The target is HxsD, a His-Xaa-Ser system protein from Pseudomonadota.

Target sequence: MGTETAVTFDANVFSLETVKRALYRCSDQSQFDITSEGGAITVTFSAIDPDGLADKIRNEVLDQDLRDTLSKETANVRTLILANAFSDTGLIR

Starting binder sequence: SEEEREAYKEKVRETFAAFDELIEKAEKMEAKNPEALKEVIETAKRIREILGKKFEGKGGIIALDPKRAYDIASENLAEFKMYLEVLA

A model of the two together, with the target as the first chain:
């Protein structure tokens, strides 16, 4: 039995998908409810150590945001490299 | 453990140094597709800057989870090494 609490993220800074992916990595520790309203993404959960889990959620969201940012920055290069590699093998063109 | 944490912090520093060296070598490289090489170099520089900013400082990933910081940094280094090999 744990204490119900919430963690809030600025929807202008973090996407809902980023938060969802981060929570998936925490899913064995609690069940999470996510609401998105008024520029805020709110994660509600119950835990025996709610401050500890809240800190873990914040860290996972920061980590996921970094991974999403890096993915966006490399997207064009990945396409370029694939086109180059397939052009060498004759699979593209 | 604290020993493991410090070891991973050092690995991150080494990975950043290797990343910087990779960029320097790439700038002197001749490639079949120089426009693609230029784009890879520019992107590598942006990624290196993002990693540096996000990992360092108060509350940065290096301080919170050095192994995760190392995993992310080394994955990106390996990715760009592969890109340069394709273009060589």
């Amino acid at each position: 039995m744990g204490t119900e609490t919430a963690v809030t993220f600025d929807a202008n800074v973090f996407s809902l998908e980023t938060v969802k992916r981060a929570l998936y990595r925490c899913s064995d520790q609690s069940q999470f409810d996510i609401t998105s309203e008024g520029g805020a993404i709110t994660v509600t959960f119950s835990a025996i150590d709610p401050d500890g889990l809240a800190d873990k959620i914040r860290n996972e969201v920061l980590d996921q945001d970094l991974r999403d940012t890096l993915s966006k920055e490399t997207a064009n290069v990945r396409t370029l490299i694939l086109a180059n590699a397939f052009s060498d093998t004759g699979l593209i063109r | 453990s604290e020993e493991e944490r410090e070891a991973y912090k050092e690995k991150v520093r080494e990975t950043f140094a290797a990343f910087d060296e990779l960029i320097e070598k790439a700038e002197k490289m001749e490639a079949k597709n120089p426009e693609a090489l230029k784009e890879v170099i520019e992107t590598a520089k942006r990624i290196r800057e993002i990693l540096g900013k996000k990992f360092e400082g108060k509350g940065g990933i290096i301080a919170l989870d050095p192994k995760r910081a190392y995993d992310i940094a080394s994955e990106n280094l390996a990715e760009f090494k592969m890109y340069l090999e394709v273009l060589a």

All structures and binding outcomes described here are computed predictions, not measurements.

## Round 1: Leu64→Ile

The binder loop substitution Leu64→Ile leaves predicted binding unchanged. Leucine only grazes the target's Asn59, whereas isoleucine rests against it. Closer contact between a hydrocarbon and a polar residue apparently adds little, and the starting design is kept.

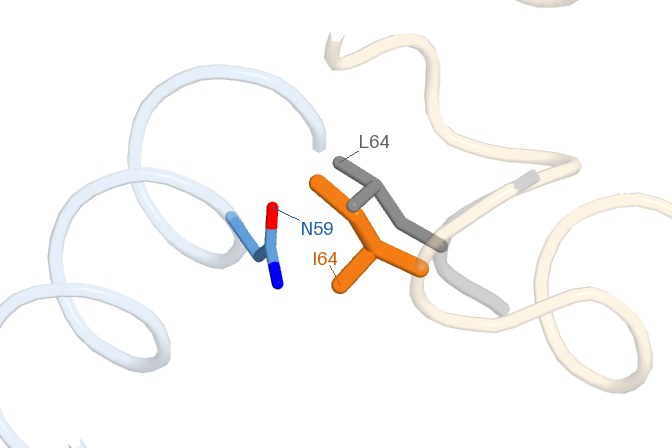
Leu64→Ile beside target Asn59, with the old side chain in gray, the new one in orange and the target residue in blue. Here and below, any dashes link polar atoms that lie close in one sampled model; the text follows the consensus of the predictions, so the two can differ.

## Round 2: Ile72→Val

With Ile72→Val, in the binder's third helix, the modelled interaction stays about the same. Both side chains lie against target Leu66, so isoleucine's extra carbon seems dispensable for this hydrophobic contact. Ile72 stays.

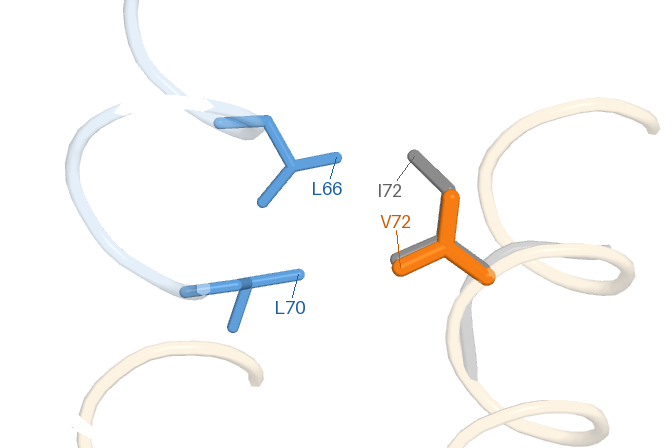
Ile72→Val near target Leu66 and Leu70, with the old binder overlaid on the new pose.

## Round 3: Lys54→Tyr

Lys54→Tyr, in the binder's second helix, improves predicted binding. Lysine forms a salt bridge with target Asp65 and touches target Leu66. Tyrosine hydrogen-bonds to Asp65 and packs against both residues. Its ring probably covers more surface while its hydroxyl preserves a polar partner for the aspartate. This variant becomes the best design so far.

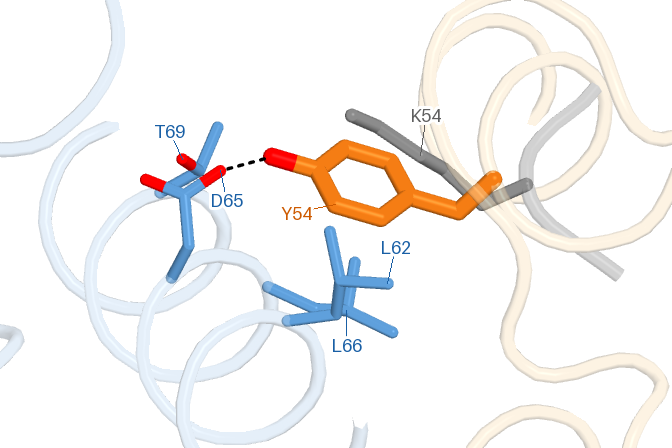
Lys54→Tyr with target Leu62, Asp65, Leu66 and Thr69.

## Round 4: Ile62→Glu

The modelled interaction gets much stronger with Ile62→Glu, which is carried forward. The residue's own contacts hardly explain this: isoleucine has no consistent partner, and glutamate only brushes target Leu62.

Its neighbors in the loop change more. Binder Ile61 now meets target Phe14, and binder Leu64 settles against target Leu62 and Asp63, although binder Leu51 leaves target Leu70. A charged side chain, more at home in water, may let the loop sit differently against the target.

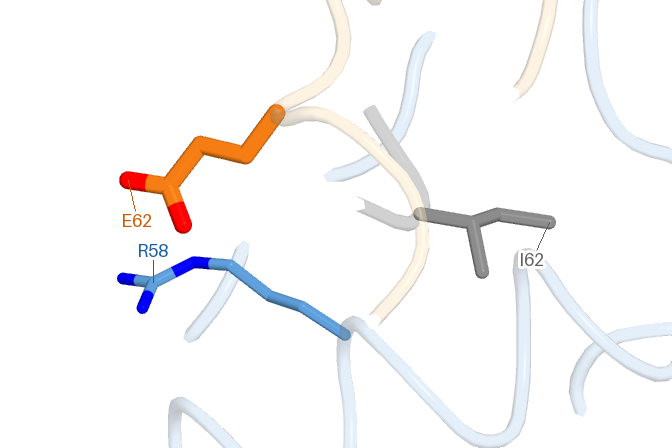
Ile62→Glu near target Arg58, with the old binder overlaid on the new pose.

## Round 5: Asn33→Asp

Predicted binding is unchanged by Asn33→Asp, in another binder loop. A glancing contact with target Asn84 becomes a hydrogen bond, but such a bond may gain little over those both groups can make with water. Asn33 is retained.

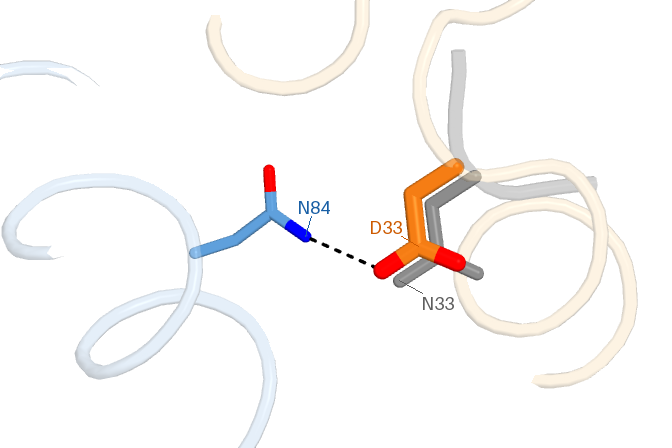
Asn33→Asp beside target Asn84.

## Round 6: Arg68→Thr

Arg68→Thr, in the binder's third helix, reduces predicted binding. Arginine forms salt bridges with target Glu60 and Asp63. The short, neutral threonine still touches Asp63 but makes neither bridge. That loss seems to outweigh any relief from removing a positive charge near target Lys56, and Arg68 stays.

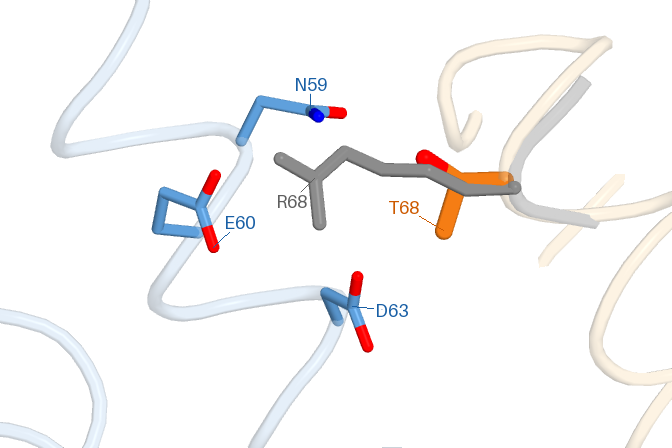
Arg68→Thr with target Asn59, Glu60 and Asp63.

## Round 7: Lys32→Asn

Lys32→Asn makes no appreciable difference to the modelled interaction. Neither side chain at this binder loop position holds a lasting contact with the target. Elsewhere, binder Ile61 loses a contact with target Leu62 at no evident cost. The substitution is set aside.

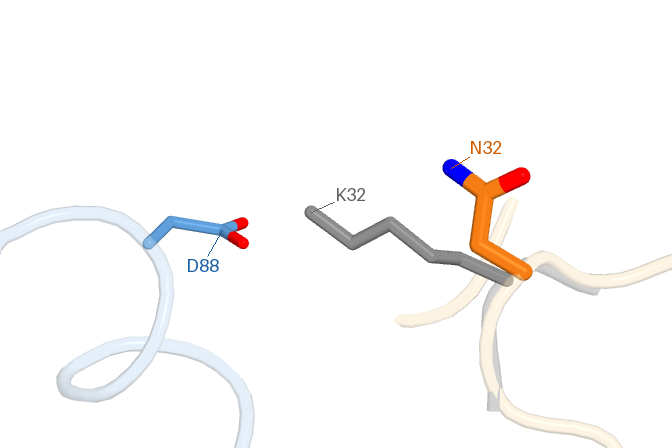
Lys32→Asn with target Asp88.

## Round 8: Ile47→Val

Predicted binding improves with Ile47→Val, in the binder's second helix. Isoleucine touches target Leu70, Glu73 and Thr74, while valine keeps only Leu70. Meanwhile, binder Leu51 regains target Leu70, binder Glu62 forms a salt bridge with target Arg58, and binder Arg68 is no longer close to target Lys56.

The smaller side chain may allow the helices to fit together better, giving up local contacts for others along the interface. Val47 joins Tyr54 and Glu62 in the best design so far.

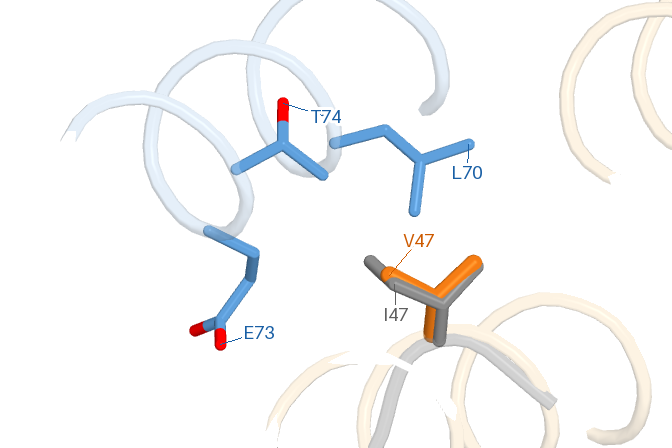
Ile47→Val with target Leu70, Glu73 and Thr74.

## Round 9: Ile72→Arg

After Ile72→Arg, predicted binding is about where it was. Arginine preserves the packing against target Leu66 and Arg67 and adds a salt bridge to target Asp63. However, both it and binder Arg68 lie near the positive charge of Arg67, and two salt bridges disappear: binder Glu62 to target Arg58, and binder Glu75 to target Arg67. Gains and losses plausibly cancel, and Ile72 remains.

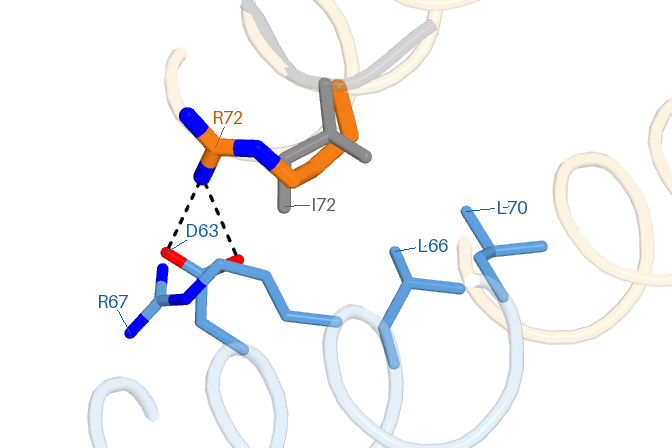
Ile72→Arg among target Asp63, Leu66, Arg67 and Leu70.

## Round 10: Tyr54→Leu

The modelled interaction gets weaker with Tyr54→Leu. Tyrosine spans target Leu62, Asp65 and Leu66 and hydrogen-bonds to the aspartate; leucine reaches only Leu66. Binder Val40 also parts from target Val77. Together with round 3, this suggests that the site favors a broad ring with a polar tip, though the two features are not tested separately. Tyr54 is kept.

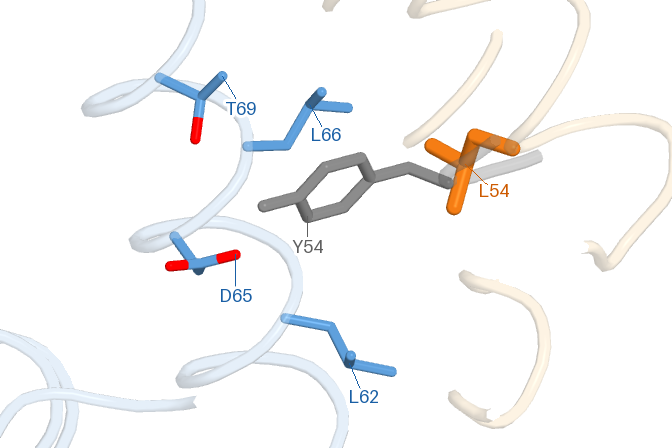
Tyr54→Leu with target Leu62, Asp65, Leu66 and Thr69.

## Round 11: Asn33→Tyr

Asn33→Tyr leaves predicted binding level with the best design so far. Where asparagine skims target Asn84, the longer tyrosine hydrogen-bonds to target Asp88. As in round 5, a new hydrogen bond from this loop brings no clear benefit, so Asn33 stays.

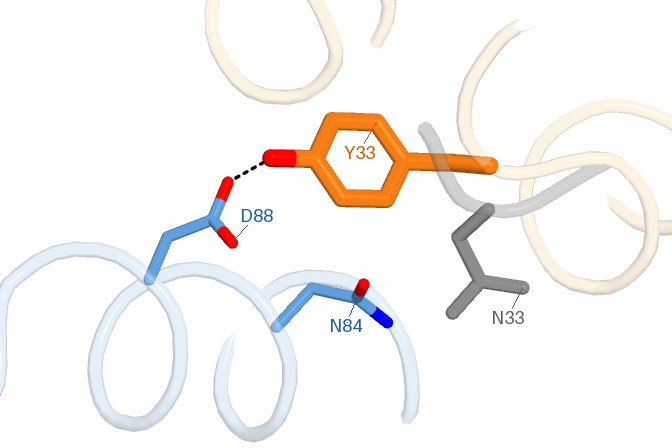
Asn33→Tyr near target Asn84 and Asp88.

## Round 12: Ala36→Leu

The modelled interaction holds steady with Ala36→Leu, in the binder's second helix. Leucine extends alanine's contact with target Leu80 to Ile81 and Asn84. Binder Tyr54 gains a hydrogen bond to target Thr69, and binder Lys58 engages target Val13 and Asp65. In exchange, binder Val40, Leu51 and Glu62 lose target Val77, Leu70 and Arg58, respectively. The extra bulk seems only to redistribute contacts, and Ala36 is retained.

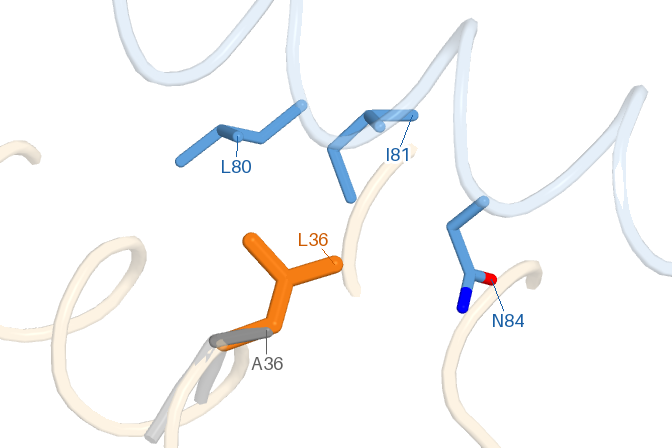
Ala36→Leu with target Leu80, Ile81 and Asn84.

## Round 13: Ile72→Val

Ile72→Val, now made in the best design so far, again leaves predicted binding unchanged. Valine maintains the contacts with target Leu66 and Arg67, which probably explains the tolerance, although binder Tyr54 slips off target Leu62. The design keeps Ile72.

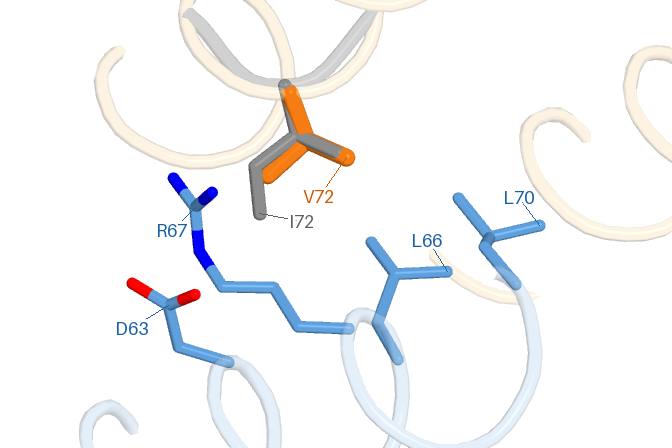
Ile72→Val among target Asp63, Leu66, Arg67 and Leu70.

## Round 14: Tyr83→Phe

Tyr83→Phe, in the binder's third helix, has little effect on predicted binding. Both rings rest on target Val77 and Ile81, and phenylalanine also touches target Arg78. Binder Glu79 gains a salt bridge to that arginine, while binder Val40 loses target Val77. The hydroxyl appears unnecessary on this hydrophobic patch, but with no clear gain, Tyr83 stays.

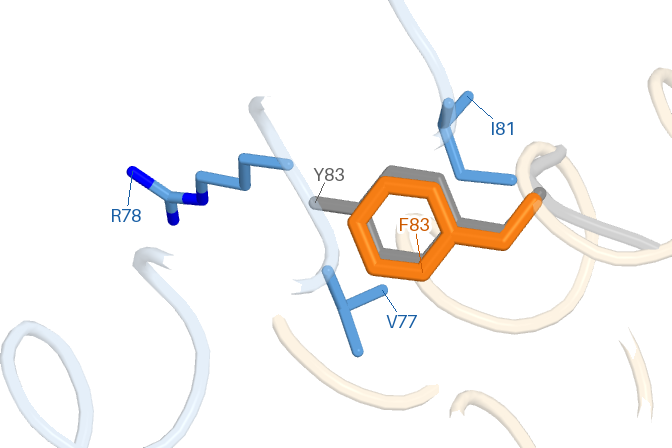
Tyr83→Phe with target Val77, Arg78 and Ile81.

## Round 15: Glu62→Ile

The reversion Glu62→Ile sharply reduces predicted binding. The salt bridge to target Arg58 goes, and isoleucine finds no stable partner. Binder Val40, Leu51 and Leu64 also lose target Val77, Leu70 and Leu62, respectively. Since the same bridge vanishes without a net penalty in rounds 9 and 12, glutamate's value more likely lies in how it positions the loop. Glu62 is kept.

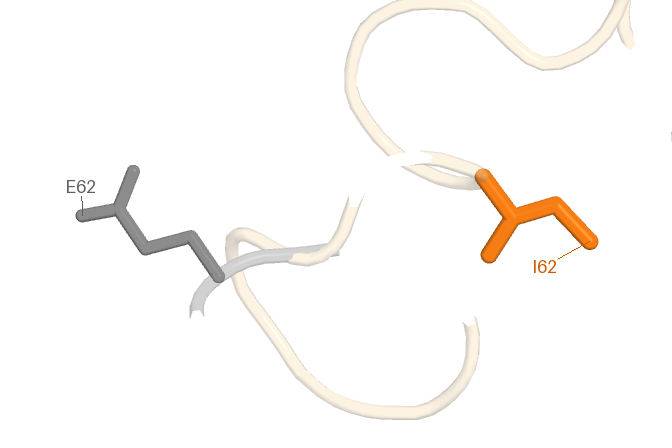
Glu62→Ile, with the old binder overlaid on the new pose and no target residue near enough to draw.

## Round 16: Leu64→Val

With Leu64→Val, the modelled interaction gets much weaker. Leucine sits against target Leu62 and Asp63, whereas valine makes no sustained contact. The backbone hydrogen bond between binder Asp65 and target Asn59 is lost, as are the contacts of binder Leu51 and Glu62 with target Leu70 and Arg58.

Valine is probably too short to anchor the loop. Isoleucine, tolerated in round 1, matches leucine in size, but that comparison precedes the loop contacts that arrive with Glu62. Leu64 stays.

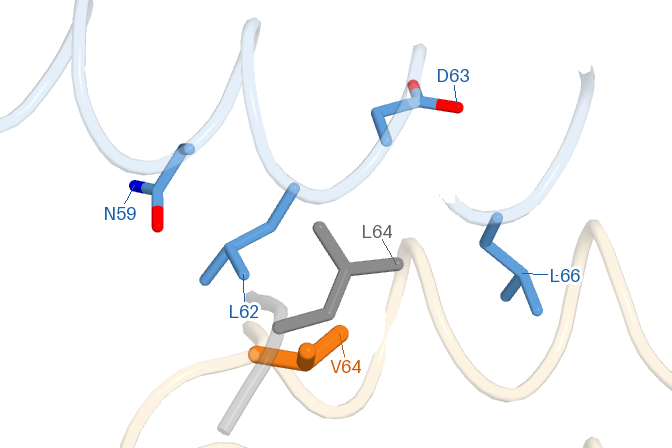
Leu64→Val with target Asn59, Leu62, Asp63 and Leu66.

## What the target wants from a binder

The best design overall comes from round 8 and carries Ile47→Val + Lys54→Tyr + Ile62→Glu. Its predicted binding is greatly improved over the start, and its interface is modelled with confidence.

Final binder sequence: SEEEREAYKEKVRETFAAFDELIEKAEKMEAKNPEALKEVIETAKRVREILGKYFEGKGGIEALDPKRAYDIASENLAEFKMYLEVLA

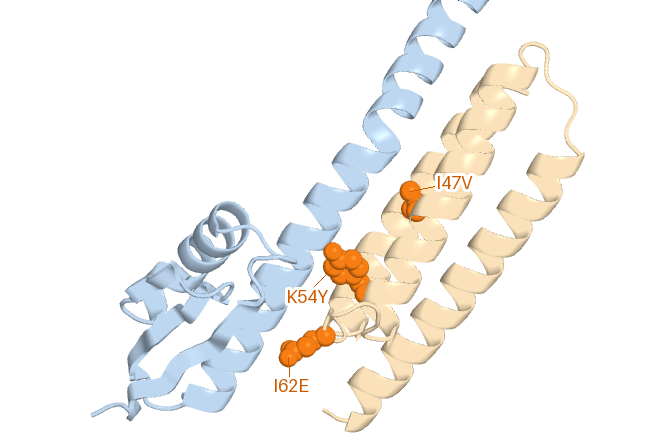
The final complex, with the target in pale blue, the binder in pale orange and the side chains that differ from the start as orange spheres.

The predictions favor a binder that covers the hydrophobic residues along the target's helical surface and pairs with the charges beside them. Binder Val47, Ile50, Leu51 and Ile72 cover target Leu66 and Leu70, while binder Val40, Thr43, Tyr83, Val86 and Leu87 cover target Val77 and Ile81. Alongside, binder Arg46 and Glu75 pair with target Glu73 and Arg67.

The clearest preferences lie in the binder's loop: glutamate rather than isoleucine at position 62, and a hydrophobic side chain with leucine's reach at 64. In the binder's helices, the models favor a compact valine at 47, a tyrosine that both packs and hydrogen-bonds at 54, and a long, positive arginine at 68 facing target Glu60 and Asp63.

Binder positions 32, 33, 36, 72 and 83 tolerate the substitutions tried, but added contacts there bring no predicted gain. The choices to avoid are isoleucine at 47 or 62, lysine or leucine at 54, valine at 64, and a short, neutral residue such as threonine at 68.